The surface this antibody Fv covers on its target, a nuclease from Halieaceae, is mostly loops and strands. It is rich in arginine, with tyrosines and a few acidic side chains in between.

Target sequence: MVSQQVASVRLPTGTDSPVQSVEATLELALASARNGLSALQASTTAIADTALDKPVHSASDYDLSGTVVRIADGDTLTLLDATNTQHKIRLHGIDTPERRQPYGNAAREALEALVAGQHIGVVVQDTDRYGRTVGTVYRNGLNVNLTLVEKGWAWWYERYARNDRELAQAQREARAARRGLWQDSHPIAPWEWRRLH

Starting design: VH: EVQLVQSGAEVKKPGESLKISCKGSGYDFEDYMIGWVRQMPGKGLEWMGYIFTLNSDTRYSEKFKVQVTISADKSISTAYLQWSSLKASDTAMYYCARAPDLLDDGGPLDVWGQGTLVTVSS VL: DIVMTQTPLSLSVTPGQPASISCRSSQSLLDKYFYTLLHWYLQKPGQSPQLLIYEASNRYSGVPDRFSGSGSGTDFTLKISRVEAEDVGVYYCMQTVQLPDTFGQGTKVEIK

All structures and binding changes here are computed, not measured. Residues are numbered sequentially along each chain, not by an antibody scheme. Each variant is compared with the working design, meaning the best so far, and its substitutions carry forward only where stated.

## Variant 1

Q: How does a variant with light-chain T36L and L99D bind compared with the starting design?

A: It is predicted to bind far more weakly. Light-chain Leu99 lies against target Arg129 and Tyr130, while light-chain Thr36 has no stable contact. The variant cannot be placed reliably. Aspartate may be a poor replacement for that nonpolar packing, though T36L could also contribute.

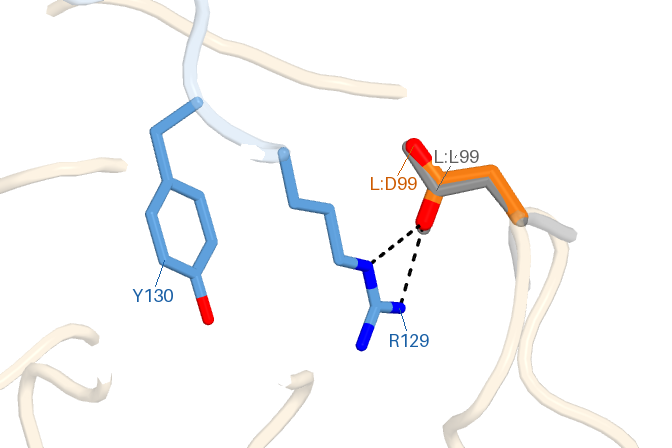
Light-chain L99D is shown near target Arg129 and Tyr130, with the old side chain gray, the new one orange and target residues blue. These views use one predicted model apiece and draw its polar contacts as dashes; the description keeps to bonds found in a majority of the models.

## Variant 2

Q: Imagine changing only light-chain Y35W. How would affinity compare?

A: Predicted affinity is roughly unchanged. Tryptophan rests against target Arg159 as tyrosine does, although the binder shifts. Either aromatic face seems to suit the arginine's flat, charged end.

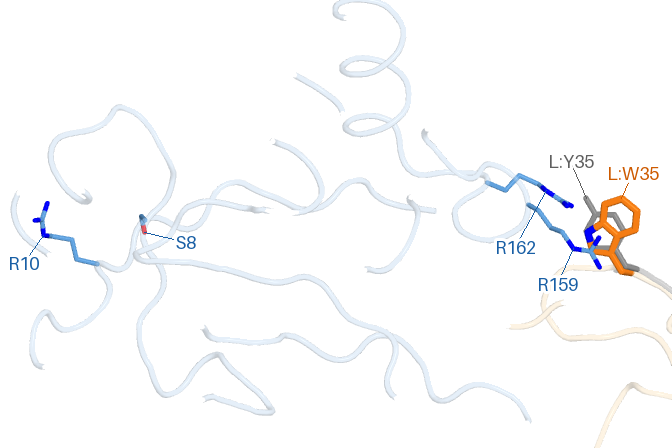
Light-chain Y35W is shown near target Arg159 and Arg162.

## Variant 3

Q: Gain, loss or no change from heavy-chain D101L with light-chain Y54D?

A: Essentially no change is predicted. Heavy-chain position 101 trades its salt bridge to target Arg132 for packing, while light-chain Asp54 forms a salt bridge with target Arg195, which the tyrosine only grazed. The effects may cancel, or both may be small.

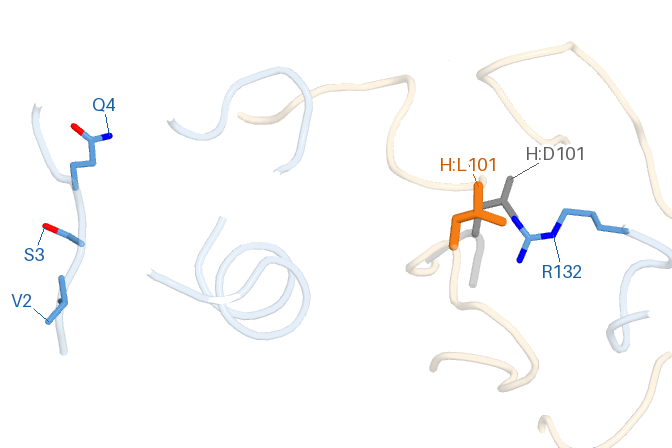
Heavy-chain D101L is shown near target Arg132.

## Variant 4

Q: How does the binder fare with heavy-chain D105Y and light-chain L99W?

A: It is expected to bind much more weakly. Heavy-chain Asp105 forms a salt bridge with target Arg159 and a hydrogen bond to target Tyr160. Tyrosine removes that charge, and light-chain Trp99 may crowd target Arg129 and Tyr130. No dependable structure emerges, and either could be responsible.

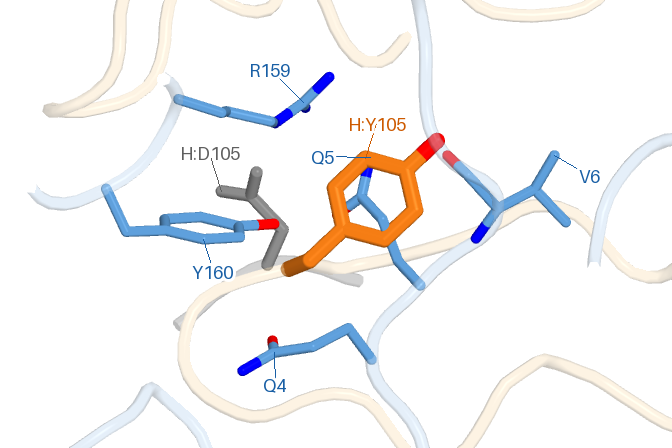
Heavy-chain D105Y is overlaid on the earlier pose, near target Arg159 and Tyr160.

## Variant 5

Q: Suppose the working design takes heavy-chain L102Y and light-chain Y35A. What happens to affinity?

A: Computed affinity is lower. Alanine removes the ring that meets target Arg159. Heavy-chain Leu102 hydrogen-bonds to target Arg132 through its backbone, which a bulkier side chain might displace. The variant's placement is uncertain, so both explanations are tentative.

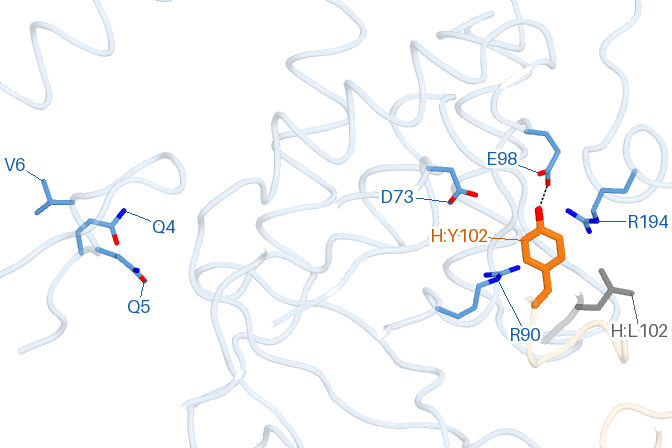
Heavy-chain L102Y is shown near target Asp73, Arg90, Glu98 and Arg194.

## Variant 6

Q: Is light-chain N58Y a gain, a loss or neither?

A: Neither, by prediction. The binder shifts, but neither side chain makes a lasting contact with the target, so the added ring apparently has little to offer.

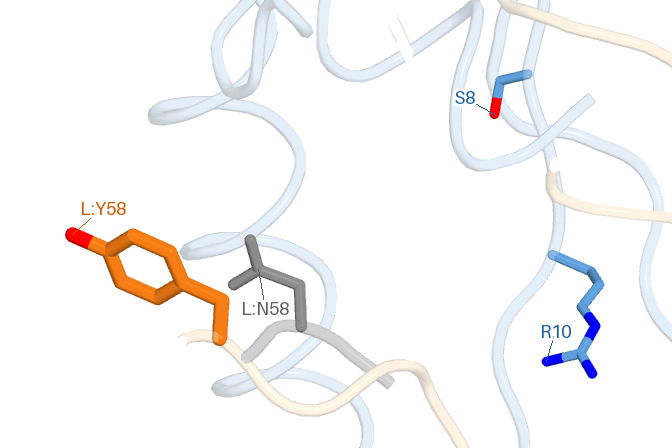
Light-chain N58Y is shown near target Ser8 and Arg10.

## Variant 7

Q: How does a variant carrying heavy-chain D101L and L103D bind?

A: Far more weakly than the working design, as modelled. Heavy-chain Leu103 sits against target Arg90 and Val134, and the variant finds no convincing pose. Since D101L is tolerated in variant 3, a charge beside the nonpolar valine is the likelier cause.

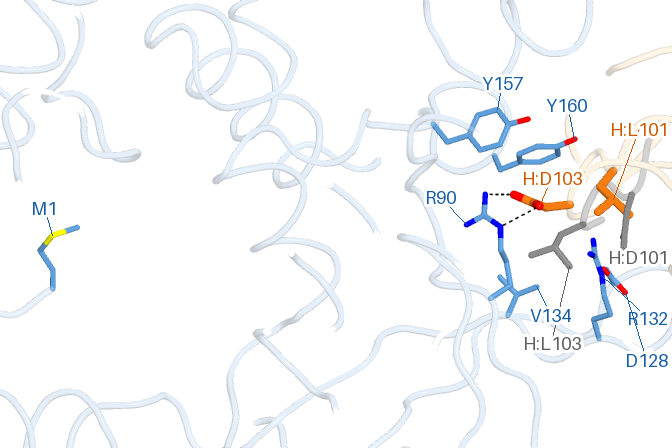
Heavy-chain L103D and D101L are shown near target Arg90, Arg132 and Val134.

## Variant 8

Q: If light-chain Y33D is the only difference, how does affinity compare?

A: Predicted affinity is much lower. Light-chain Tyr33 hydrogen-bonds to target Asp126 and leans on target Tyr160. The new complex is not modelled with confidence, but aspartate lacks the ring and would probably repel target Asp126.

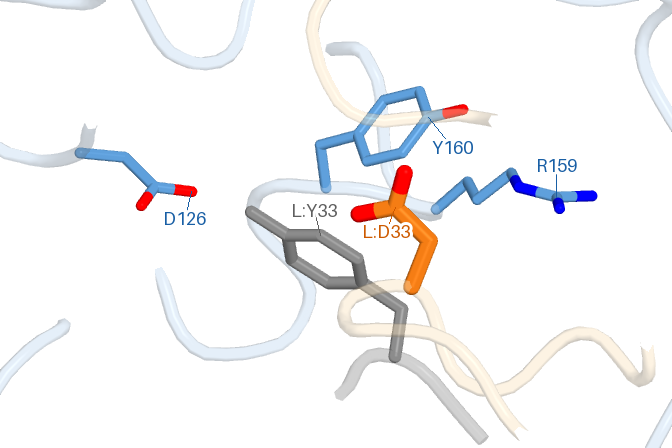
Light-chain Y33D is overlaid on the earlier pose, near target Asp126, Arg159 and Tyr160.

## Variant 9

Q: Gain, loss or no change from light-chain Y35N and E55Y?

A: A predicted loss. Both original residues engage target Arg159, the tyrosine by packing and the glutamate by a salt bridge. Removing ring and charge together plausibly loosens that hold, though there is no reliable pose to confirm it.

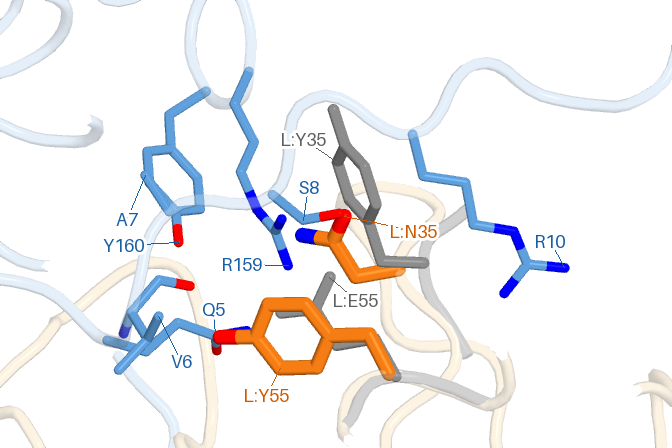
Light-chain E55Y and Y35N are overlaid on the earlier pose, near target Arg159 and Tyr160.

## Variant 10

Q: How does binding compare after heavy-chain L103Y and light-chain V97L?

A: It is predicted to be tighter. Heavy-chain Tyr103 keeps the contacts with target Arg90 and Val134, reaches target Tyr157 and Tyr160, and hydrogen-bonds to the backbone of target Gly93. Light-chain position 97 only brushes target Arg129 either way. The larger, polar-tipped ring is a plausible explanation, but is not tested alone. Both substitutions enter the working design.

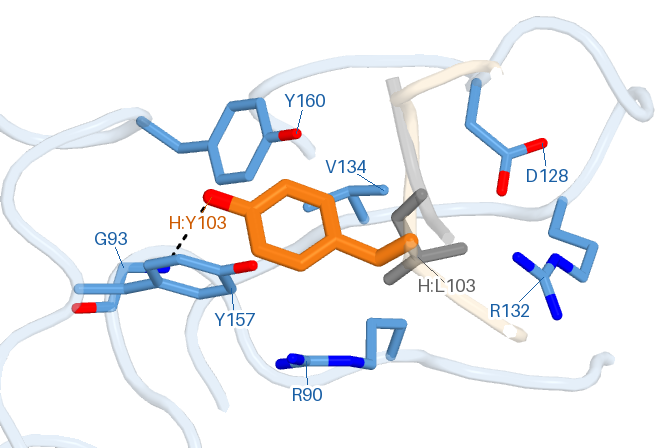
Heavy-chain L103Y is shown near target Arg90, Gly93, Val134, Tyr157 and Tyr160.

## Variant 11

Q: Imagine this working design with heavy-chain F52I and Y103F. How would affinity compare?

A: Modelled affinity is lower. Heavy-chain Phe52 nestles against target Tyr130 and Arg132, which isoleucine hardly reaches. Heavy-chain Phe103 keeps much of the tyrosine's packing but loses target Val134 and the hydrogen bond to target Gly93. This pair alone cannot show which loss matters.

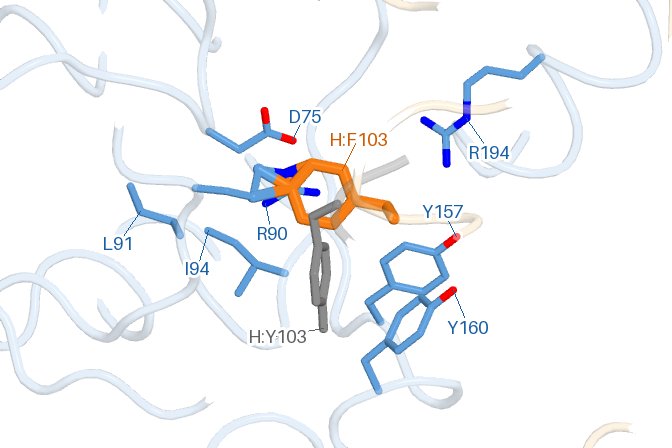
Heavy-chain Y103F is shown near target Arg90, Tyr157 and Tyr160.

## Variant 12

Q: Do heavy-chain D101L and light-chain Y35K bring a gain, a loss or no change?

A: A computed loss. The binder shifts, and heavy-chain Leu101 again gives up the salt bridge to target Arg132. Light-chain Lys35 touches target Arg159 and hydrogen-bonds to target Tyr160, but lacks the bond the tyrosine makes to target Arg162. A positive charge may be unwelcome among these arginines.

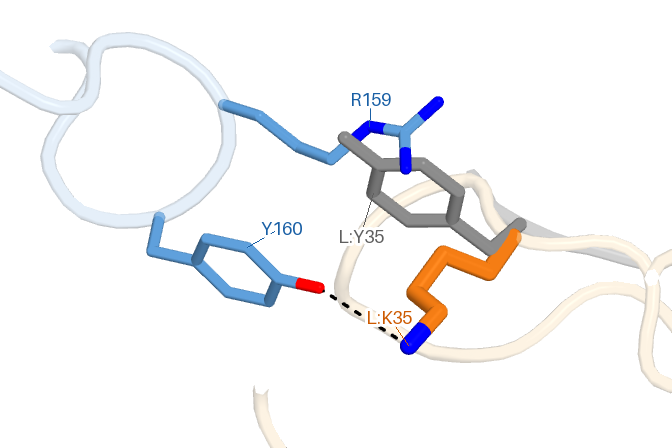
Light-chain Y35K is shown near target Arg159 and Tyr160, with the old binder overlaid on the new pose.

## Variant 13

Q: How does a variant with light-chain Y33G and L37I bind?

A: It is predicted to bind far more weakly. Glycine loses the tyrosine's contacts with target Asp126 and Tyr160, and the binder moves. Light-chain position 37 loses only a glancing contact with target Arg159. Together with variant 8, this points to the missing tyrosine.

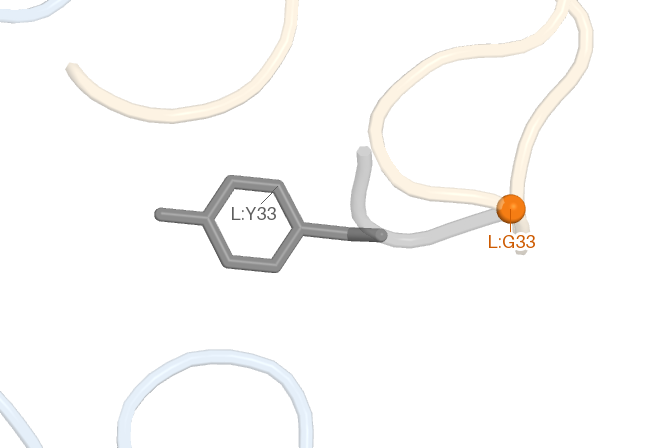
Light-chain Y33G is shown with the old binder overlaid on the new pose and no target residue close enough to draw.

## Variant 14

Q: Suppose heavy-chain D101L is paired with heavy-chain Y103F. Where does affinity stand?

A: Expected affinity is comparable to the working design's. In a shifted pose, heavy-chain Leu101 has no stable contact, while heavy-chain Phe103 still meets target Arg90, Val134, Tyr157 and Tyr160. A new salt bridge from heavy-chain Asp104 to target Arg194 may compensate. The tyrosine's hydroxyl looks dispensable here, which casts suspicion on F52I in variant 11.

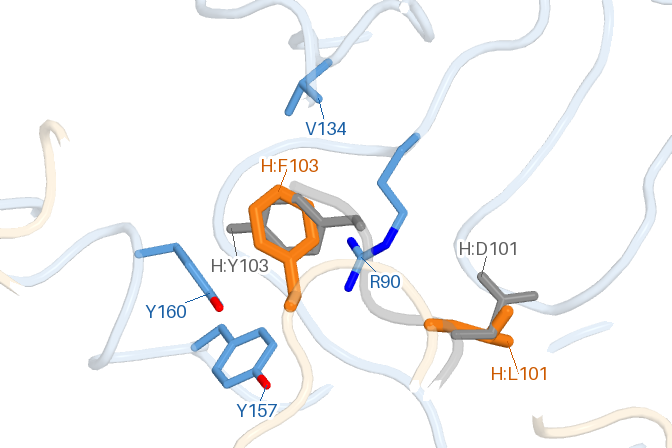
Heavy-chain Y103F and D101L are shown with target Arg90, Val134, Tyr157 and Tyr160, the old binder overlaid on the new pose.

## Variant 15

Q: Gain, loss or no change from heavy-chain L54D?

A: A predicted gain. The leucine touches the small target Ala72, whereas aspartate forms a salt bridge with target Lys88, apparently a better use of the position. Heavy-chain Tyr103 also gains packing and a hydrogen bond with target His92. L54D joins the working design.

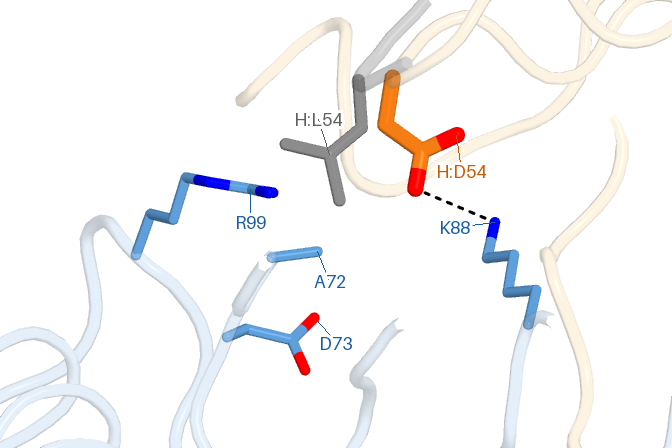
Heavy-chain L54D is shown near target Ala72 and Lys88.

## Variant 16

Q: How does binding compare with heavy-chain D101P and light-chain Q98S?

A: It is modelled as weaker. Proline loses the salt bridge to target Arg132, while light-chain position 98 stays at the fringe of target Arg129. Leucine can drop the same bridge without a net cost, so proline's constraint on the loop may matter more, although Q98S is not ruled out.

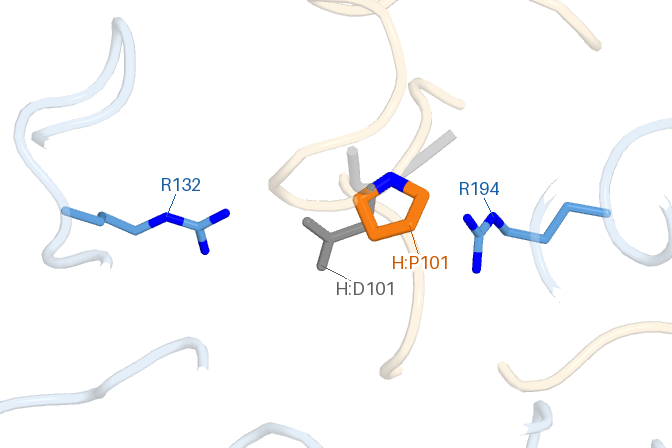
Heavy-chain D101P is shown near target Arg132 and Arg194.

## Variant 17

Q: Imagine adding heavy-chain N55D and D104Y. How would affinity compare?

A: Predicted affinity is higher. Heavy-chain Asp55 turns a marginal contact with target Lys88 into a salt bridge. Heavy-chain Tyr104 removes a negative charge from beside target Asp126, packs among target His92, Val134, Tyr157 and Tyr160, and hydrogen-bonds to that histidine and the backbone of target Gly93. As the pose shifts, heavy-chain Tyr103 cedes those bonds and settles against target Arg132. Better charge matching and fuller packing may both help, and both substitutions are kept.

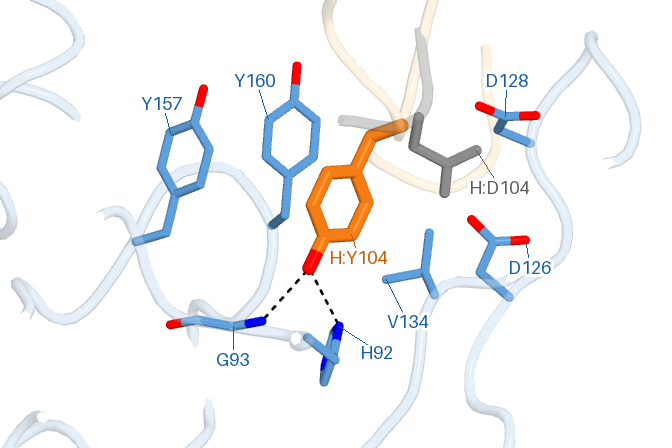
Heavy-chain D104Y is shown near target His92, Gly93, Asp126 and Tyr160, with the old binder overlaid on the new pose.

## What the predictions favor

The best design is variant 17, which carries heavy-chain L54D, N55D, L103Y and D104Y with light-chain V97L. It is predicted to bind far better than the starting design, and its interface is modelled with confidence.

Final design: VH: EVQLVQSGAEVKKPGESLKISCKGSGYDFEDYMIGWVRQMPGKGLEWMGYIFTDDSDTRYSEKFKVQVTISADKSISTAYLQWSSLKASDTAMYYCARAPDLYYDGGPLDVWGQGTLVTVSS VL: DIVMTQTPLSLSVTPGQPASISCRSSQSLLDKYFYTLLHWYLQKPGQSPQLLIYEASNRYSGVPDRFSGSGSGTDFTLKISRVEAEDVGVYYCMQTLQLPDTFGQGTKVEIK

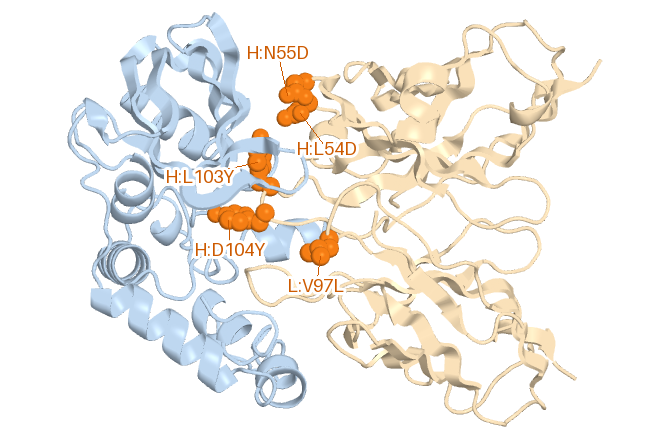
The whole final complex is shown with the target pale blue, the binder pale orange and side chains that differ from the start as orange spheres.

The predictions favor aromatic rings at heavy-chain 103 and 104, covering the target surface around Arg90, His92, Val134, Tyr157 and Tyr160. They also favor keeping light-chain Tyr33 against target Asp126 and Tyr160. Less directly, they support a ring at light-chain 35 beside target Arg159 and at heavy-chain 52 beside target Tyr130 and Arg132, along with leucine at light-chain 99.

Acidic side chains are favored where they pair with a positive charge: heavy-chain 54, and probably 55, with target Lys88, and probably heavy-chain 105 and light-chain 55 with target Arg159. The salt bridge from heavy-chain 101 appears more negotiable, though proline there is suspect.

An arginine-rich target does not welcome acid everywhere, however. The predictions argue against aspartate near target Asp126 or in place of side chains that provide packing at heavy-chain 103 and light-chain 99, against lysine beside target Arg159, and against trimming rings that already lie on the target.